# Designing a minibinder for an HTH-type transcriptional regulator

The target is an HTH-type transcriptional regulator from Shouchella lehensis, or possibly one domain of it.

Target sequence: MKQEESFLTMCLYFTSNRFARKMTRIAEEAFKELDIAPSYAYVILLIKNNPGITQQELCSKLSIAPSTSTRFIKKLEGEGLIKRKTRWKTTHFNLSDKGELFSKDVEHALSDLRKQVVTIFGEENADNLAMYLTDLSEIIKEKG

Starting binder, 66 residues: GELSPEAKKRLEELKGEIEKAHKVYVSARAEAARTGSKKAKQAKDDALFVLLQAFGKYGKYANELQ

Modelled complex:
């Protein structure tokens, strides 16, 4: 086999990012009727499932930088979807009533995303790949 | 398509190795989730690496057939 540009197929950094960009395009299609990008969906659902979550907890669970989480939070507050409350020098987040209602639309869009992914890969393959990526990501976090 | 009977048999054997490794991994993953112990988490990681190696053996052999 001739592989003059093996860094495009054998570099874990490049290949994982290429796959992520392709998945993002699929997610953007599933979310096209909502006024937020797919990345904000996980912040909304995480707050829904963990009322009172802190920004530090958001960053840890989503594997994102504090500056990124700040940008997401500001957007969601500006849309009136989340509320903050500071207690004992720590800021906590909850969904607003508008945010709770909007979270149902987010869940529907994520269901559509799953349907598209399952159509492409098959249910078993999609689930297995998600498990592998989750566990590999945890290995990297533990060594960091 | 037009693989020799020997190549088809070897690919099926390699697929079987993947299936076995996947079952071990899924079981170890469930045990790690249940107990949360460091030992169980390490067993999960080890099983995942064995599974990845099984995928690699299949891929390497398939490329050699081309």
């Amino acid at each position: 086999m001739k592989q003059e540009e093996s860094f495009l197929t054998m570099c874990l950094y490049f290949t994982s990012n290429r796959f992520a960009r392709k998945m993002t395009r699929i997610a953007e299609e599933a979310f096209k009727e909502l006024d937020i990008a797919p990345s904000y969906a996980y912040v909304i659902l995480l707050i829904k499932n963990n009322p009172g979550i802190t920004q530090q907890e958001l960053c840890s669970k989503l594997s994102i930088a504090p500056s990124t989480s700040t940008r997401f939070i500001k957007k969601l507050e500006g849309e009136g979807l989340i509320k903050r409350k500071t207690r004992w020098k720590t800021t906590h987040f909850n969904l607003s009533d508008k945010g709770e209602l909007f979270s149902k639309d987010v869940e529907h869009a994520l269901s559509d995303l799953r349907k598209q992914v399952v159509t492409i890969f098959g249910e078993e393959n999609a689930d297995n790949l998600a498990m592998y990526l989750t566990d590999l990501s945890e290995i990297i976090k533990e060594k960091g | 398509g037009e693989l020799s009977p020997e190549a088809k048999k070897r690919l099926e054997e390699l697929k079987g190795e993947i299936e076995k490794a996947h079952k071990v991994y899924v079981s170890a993953r469930a045990e790690a989730a249940r107990t949360g112990s460091k030992k169980a988490k390490q067993a999960k990681d080890d099983a995942l690496f064995v599974l990845l190696q099984a995928f690699g053996k299949y891929g390497k052999y398939a490329n050699e057939l081309q």

All structures and binding outcomes here are computed, and none has been measured.

## Round 1

Problem: Do the binder substitutions V26P, K41E, D45S and L48V enhance predicted binding over the starting design, our first reference?

Solution: No, they reduce it. Neither design settles into a reliable position on the target, so contacts cannot explain the loss. Proline tends to break helices, which makes V26P in the binder's first helix a suspect, though the three changes in its second helix may also matter.

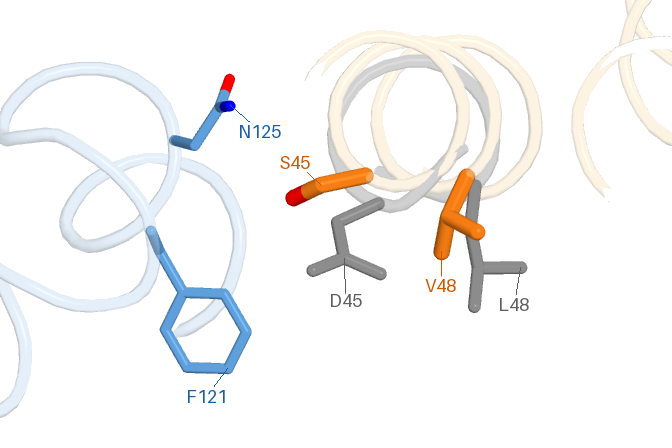
Binder substitutions L48V and D45S with target F121 and N125, the old binder laid onto the new pose; old side chains are gray, new ones orange and target residues blue. These views use one predicted model apiece and draw its polar contacts as dashes; some don't hold up in repeat predictions, and the text doesn't count them.

## Round 2

Problem: Do R29Y and K41I hurt the binder's predicted binding?

Solution: Yes, they hurt it. Each helix trades a positive side chain for a bulky neutral one, which might cost attraction to acidic target residues. With the placement uncertain before and after, that remains a guess.

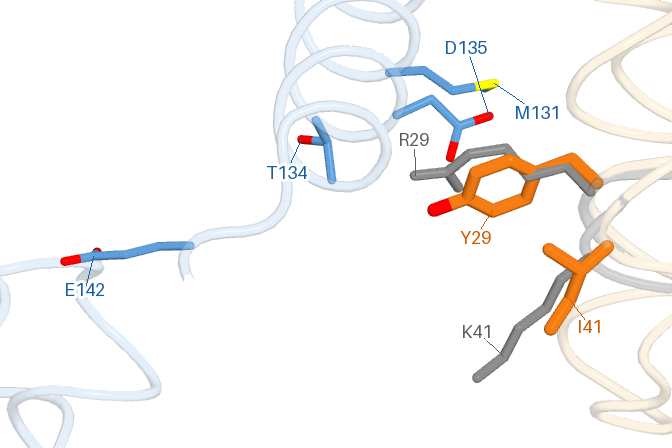
R29Y and K41I with target M131, T134, D135 and E142.

## Round 3

Problem: Suppose H22V, R29M, L51Y and N63Y were present. Would the model rate this a poorer binder?

Solution: Yes, a poorer one. The first helix loses two polar side chains and the second gains two aromatic rings. The added greasy surface yields no dependable binding mode, so no contact accounts for the decline.

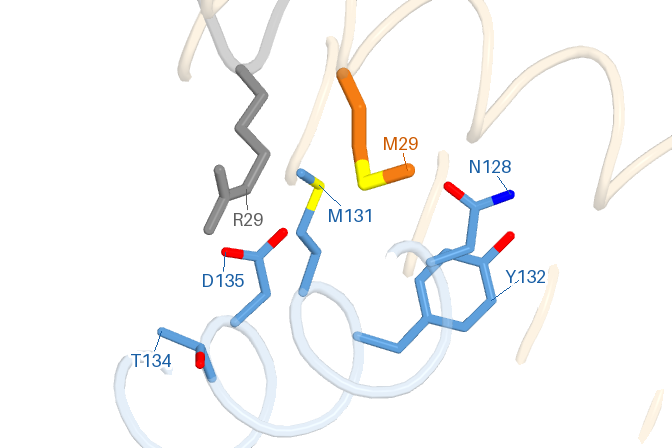
R29M with target N128, M131, Y132, T134 and D135.

## Round 4

Problem: Does the Y25M, R29H variant enhance computed binding?

Solution: No, it reduces it. One face of the first helix gives up a tyrosine hydroxyl and arginine's long, charged reach. Either could be useful, but the model cannot place this variant or the reference with confidence.

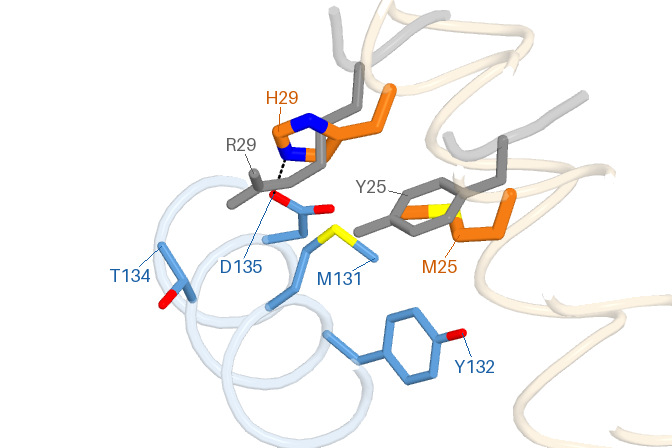
Y25M and R29H with target M131, Y132, T134 and D135.

## Round 5

Problem: Are Y25A, V26T, K44F and L48I expected to hurt binding?

Solution: Yes, they are. The first helix loses a ring at 25, and the second swaps a charge for a ring at 44. The docking stays unresolved and offers no explanation.

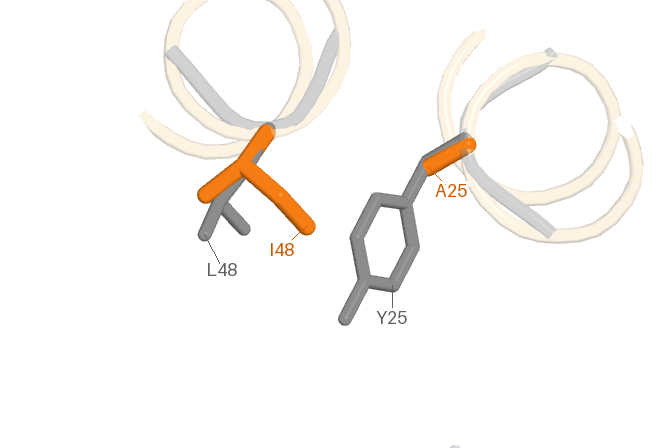
Y25A and L48I, with the old binder laid onto the new pose and no target residue near enough to draw.

## Round 6

Problem: Suppose the second helix carried F49Y, F55H, G59A and N63D. Would predicted binding be poorer?

Solution: No, about as good as before. Unlike the reference, this variant takes up a defined position: binder Y49 rests against target I139, and binder H55 grazes target Y132. A59 and D63 make no lasting contact. It is unclear why this brings no gain, and the starting design remains the reference.

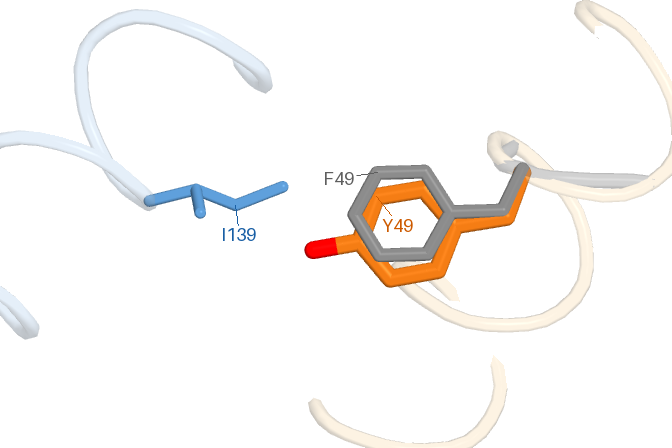
F49Y with target I139.

## Round 7

Problem: Do R29Q and K44L enhance modelled binding?

Solution: No, they reduce it. Each helix loses a positive charge, and the binder's placement is as uncertain as the reference's. Every variant so far that replaces R29 has fared worse, hinting that arginine is useful there, though it has never been changed alone.

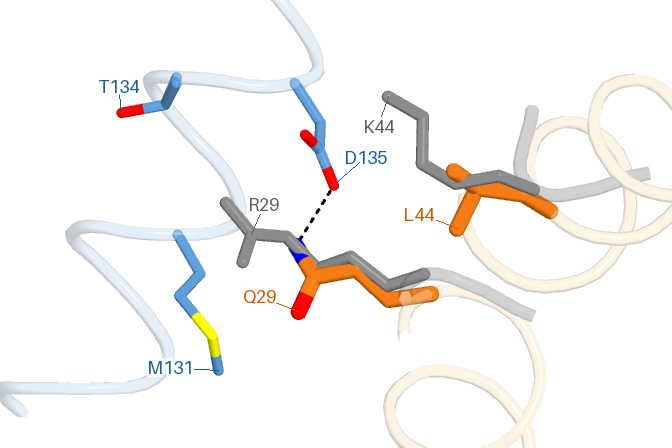
R29Q and K44L with target M131, T134 and D135.

## Round 8

Problem: Do D45N and L51T, both in the second helix, hurt predicted binding?

Solution: No, they help, and this variant becomes the reference. The binder now docks in a defined way, with its N45 against target I139 and its T51 just brushing target Y132. Binder H22, Y25, R29 and K44 all make polar contacts with the target.

A neutral amide may suit position 45 better than aspartate, since I139 is hydrophobic and target D135 and E142 make this stretch acidic. Serine also removes the charge, and its failure in round 1 may reflect the proline that came with it. The smaller T51 could contribute too, so neither substitution earns sole credit.

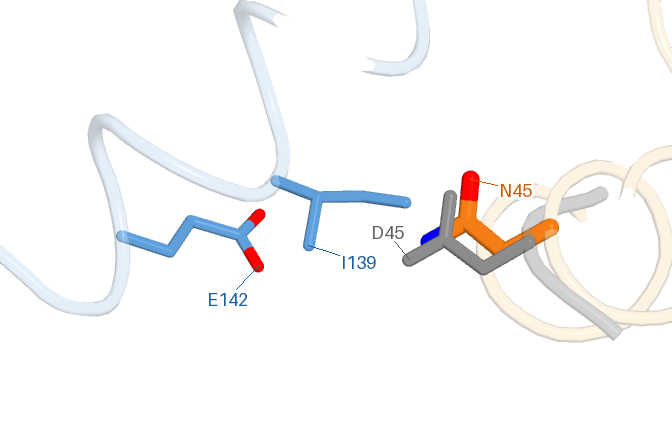
D45N with target I139 and E142.

## Round 9

Problem: Suppose H22K and L52F were added. Would the model see a poorer binder?

Solution: Yes, a poorer one, with no trustworthy docking. In the reference, binder H22 lies against target N128 and Y132 and hydrogen-bonds to them, while binder L52 lightly touches target L136. Lysine may be too long and flexible to keep that bonding, or phenylalanine too bulky for position 52.

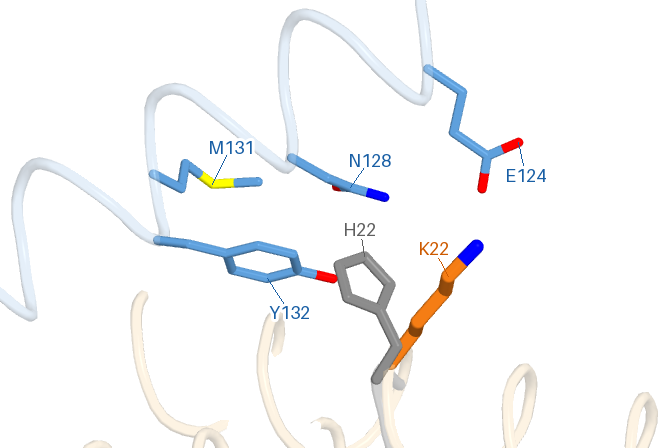
H22K with target E124, N128, M131 and Y132.

## Round 10

Problem: Does the Y25F, R29D variant enhance predicted binding?

Solution: No, it reduces it greatly, and the defined binding mode is lost. In the reference, binder Y25 leans on target Y132 and hydrogen-bonds to target D135 and the backbone of M131. Binder R29 lies along M131 and forms a salt bridge with D135.

Phenylalanine lacks the hydroxyl for that bonding, and aspartate brings a like charge toward D135. Both changes plausibly undermine the same anchor.

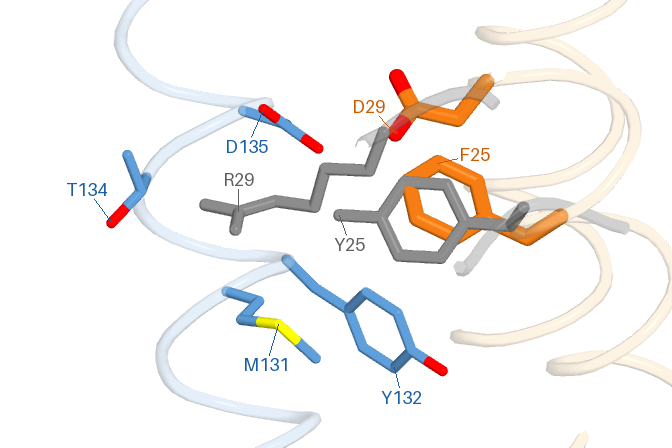
Y25F and R29D with target M131, Y132, T134 and D135.

## Round 11

Problem: Do Y25H and K44Y hurt computed binding?

Solution: Yes, severely, and the binder no longer has a clear seat. Binder K44 normally lies against target D135 and pairs with its charge, which neutral tyrosine cannot do. Histidine at 25 can hydrogen-bond, but it is shorter than tyrosine and may not reach D135 or the target's M131 backbone.

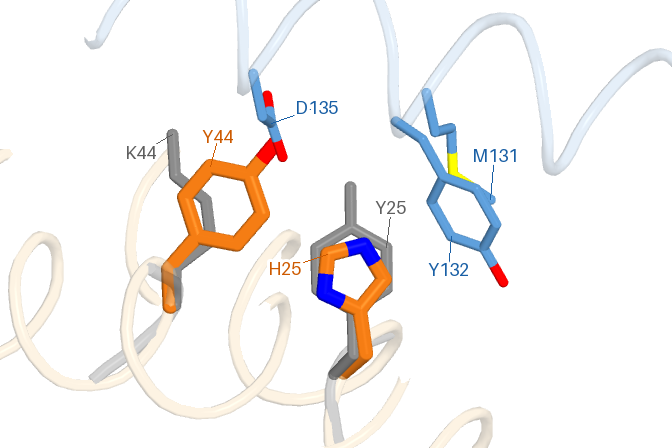
Y25H and K44Y with target M131, Y132 and D135, the variant laid onto the reference's pose.

## Round 12

Problem: Suppose K44A and L52Y were present. Would the binder be expected to bind more poorly?

Solution: Yes, far more poorly, and its position becomes uncertain. Alanine removes the salt bridge from binder K44 to target D135. Tyrosine replaces the light touch of binder L52 on target L136 with a large, polar-tipped ring. As in round 9, a ring may crowd this spot, but the lost charge could be explanation enough.

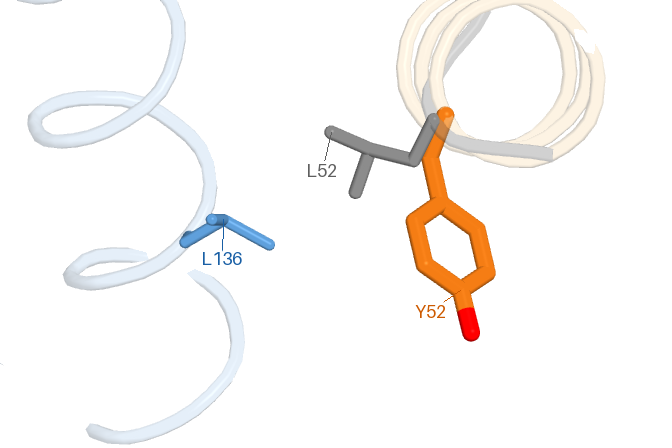
L52Y with target L136, the variant laid onto the reference's pose.

## Round 13

Problem: Do H22N and Q53E enhance predicted binding?

Solution: Yes, they enhance it, and both join the reference. Binder N22 keeps histidine's hydrogen bonds to target N128 and Y132 while giving up the ring's packing against them. A compact amide may make those bonds more comfortably. Binder position 53 has no persistent target contact before or after, though an indirect effect of its new charge cannot be excluded.

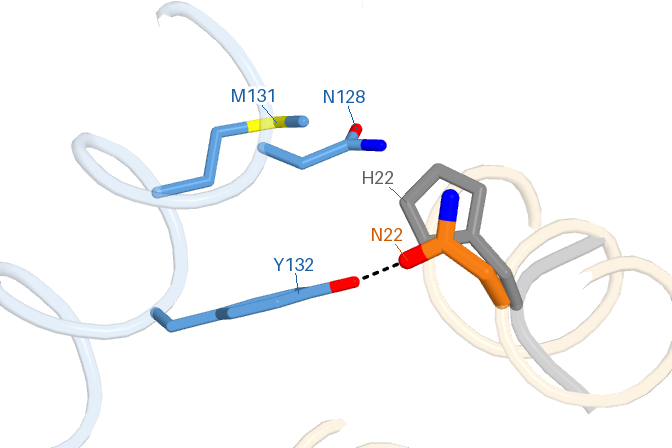
H22N with target N128, M131 and Y132.

## Round 14

Problem: Do R29L, K44E, L48F and F49R hurt modelled binding?

Solution: Yes, badly, and no reliable complex emerges. Binder R29 and K44 both pair with target D135 in the reference; now one is neutral and the other negative. Binder L48, which nestles against target Y132 and L136, becomes bulkier, and binder F49, which covers target I139, becomes charged. Any of these mismatches could be responsible.

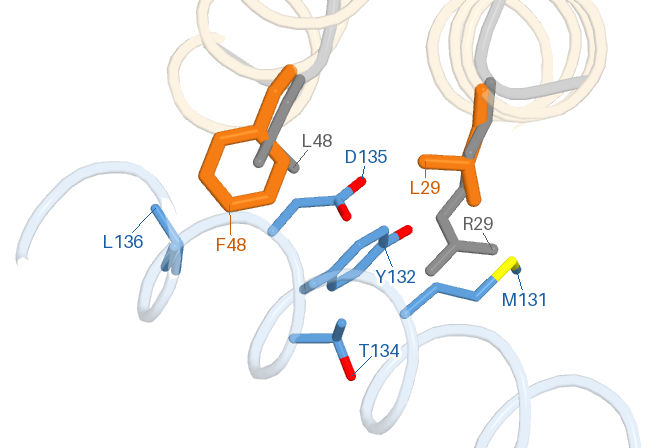
R29L and L48F with target M131, Y132, T134, D135 and L136, the variant laid onto the reference's pose.

## Round 15

Problem: Suppose the second helix carried K41R and F49V. Would the prediction be for a poorer binder?

Solution: Yes, a much poorer one. The binder still docks, but its V49 loses the contact that F49 makes with target I139. Binder position 41 stays positive and has no regular partner in either design.

The lost ring is the likelier cause, although it is not tested alone. Tyrosine also reaches I139 in round 6, suggesting that position 49 needs aromatic bulk.

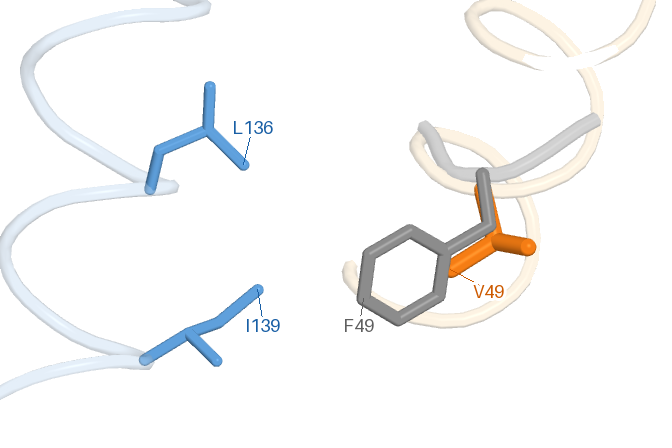
F49V with target L136 and I139.

## Round 16

Problem: Do N22Y, Y25L, R29K and F55V enhance computed binding?

Solution: No, they reduce it sharply, leaving the placement in doubt. Tyrosine may be too large to reproduce the bonds from binder N22 to target N128 and Y132. Leucine cannot make the hydrogen bonds from binder Y25 to target M131 and D135. Valine shrinks the side chain that meets Y132 from binder position 55. Lysine keeps the charge at 29, but amid these losses its own effect is unknown.

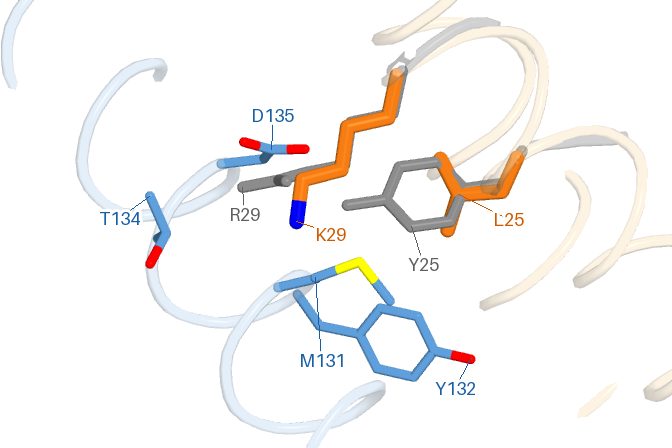
R29K and Y25L with target M131, Y132, T134 and D135, the variant laid onto the reference's pose.

## Round 17

Problem: Are N22Q and L52Q predicted to hurt binding?

Solution: Yes, greatly, and the model loses track of where the binder sits. Glutamine at binder position 22 retains the amide, but its extra carbon may misalign the bonds to target N128 and Y132. At 52, it puts a polar group where leucine now sits snugly against hydrophobic target L136.

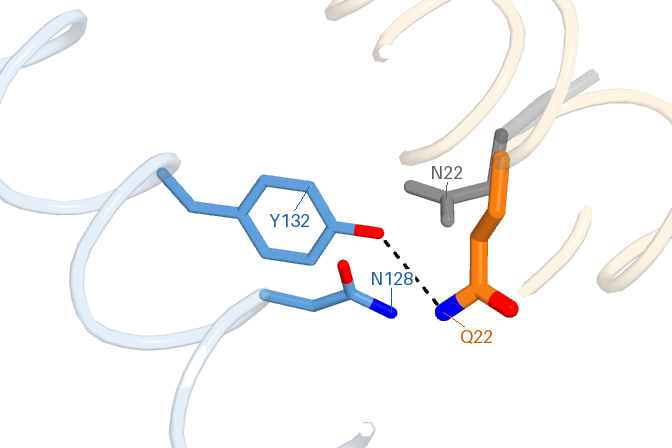
N22Q with target N128 and Y132.

## Round 18

Problem: Suppose the second helix carried A43V, V50I, F55H and K57R. Would the model rate this a poorer binder?

Solution: No, a better one, and all four are kept. Where binder F55 only rests against target Y132, H55 hydrogen-bonds to it, and binder L52 gains contact with the same tyrosine. Binder positions 43, 50 and 57 make no sustained target contact before or after.

Histidine's polar ring is the most visible explanation. However, F55H brings only a glancing contact and no gain in round 6, so any benefit probably depends on the surrounding sequence.

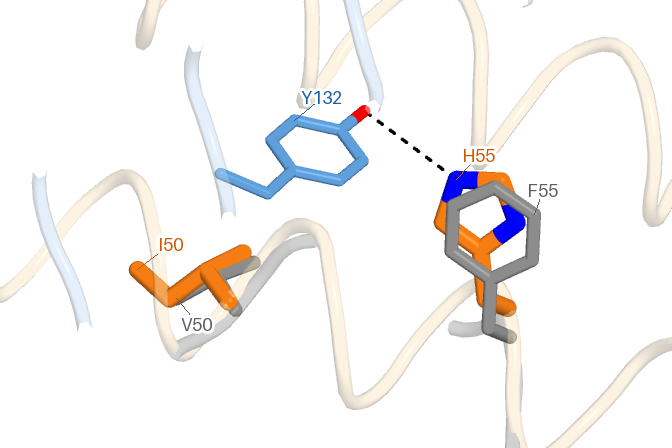
F55H and V50I with target Y132.

## The resulting design

The round 18 variant is the best overall, carrying H22N, A43V, D45N, V50I, L51T, Q53E, F55H and K57R. Its predicted binding is far better than the starting design's, and its interface is modelled with confidence.

Final sequence: GELSPEAKKRLEELKGEIEKANKVYVSARAEAARTGSKKAKQVKNDALFITLEAHGRYGKYANELQ

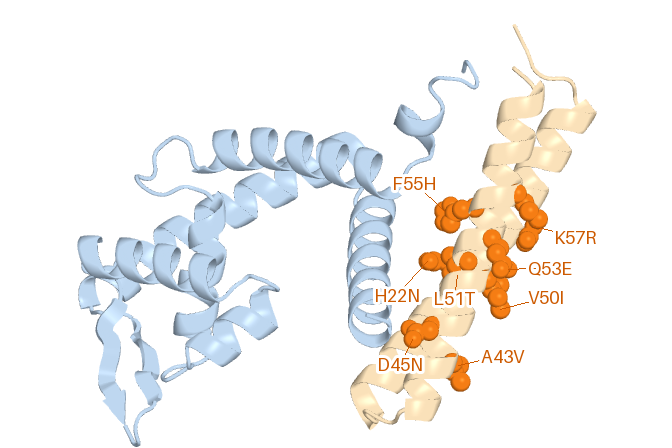
The final complex, with the target pale blue, the binder pale orange and side chains that differ from the start shown as orange spheres.

## What this target wants

The predictions favor a binder that covers the target's helical stretch from N128 to E142. Because substitutions always come in groups, the preferences at individual positions are inferences.

Target D135 appears to be the polar anchor, with salt bridges from binder R29 and K44 and a hydrogen bond from binder Y25. That tyrosine also bonds to the target's M131 backbone and lies against M131 and Y132. Binder K41 adds a salt bridge to target E142 in the final model.

Around target Y132, the predictions favor compact hydrogen-bonding side chains: asparagine at binder position 22, which also reaches target N128, and histidine at 55, with a small threonine alongside at 51. Binder L48 and L52 supply hydrophobic cover for target Y132 and L136. Target I139 is best met by an aromatic ring at binder position 49 and a neutral asparagine at 45.

The models argue against removing or reversing the binder's positive charges at 29 and 44, replacing Y25, or putting a small or charged residue at 49. They also disfavor long side chains at 22, and rings or polar groups in place of L52.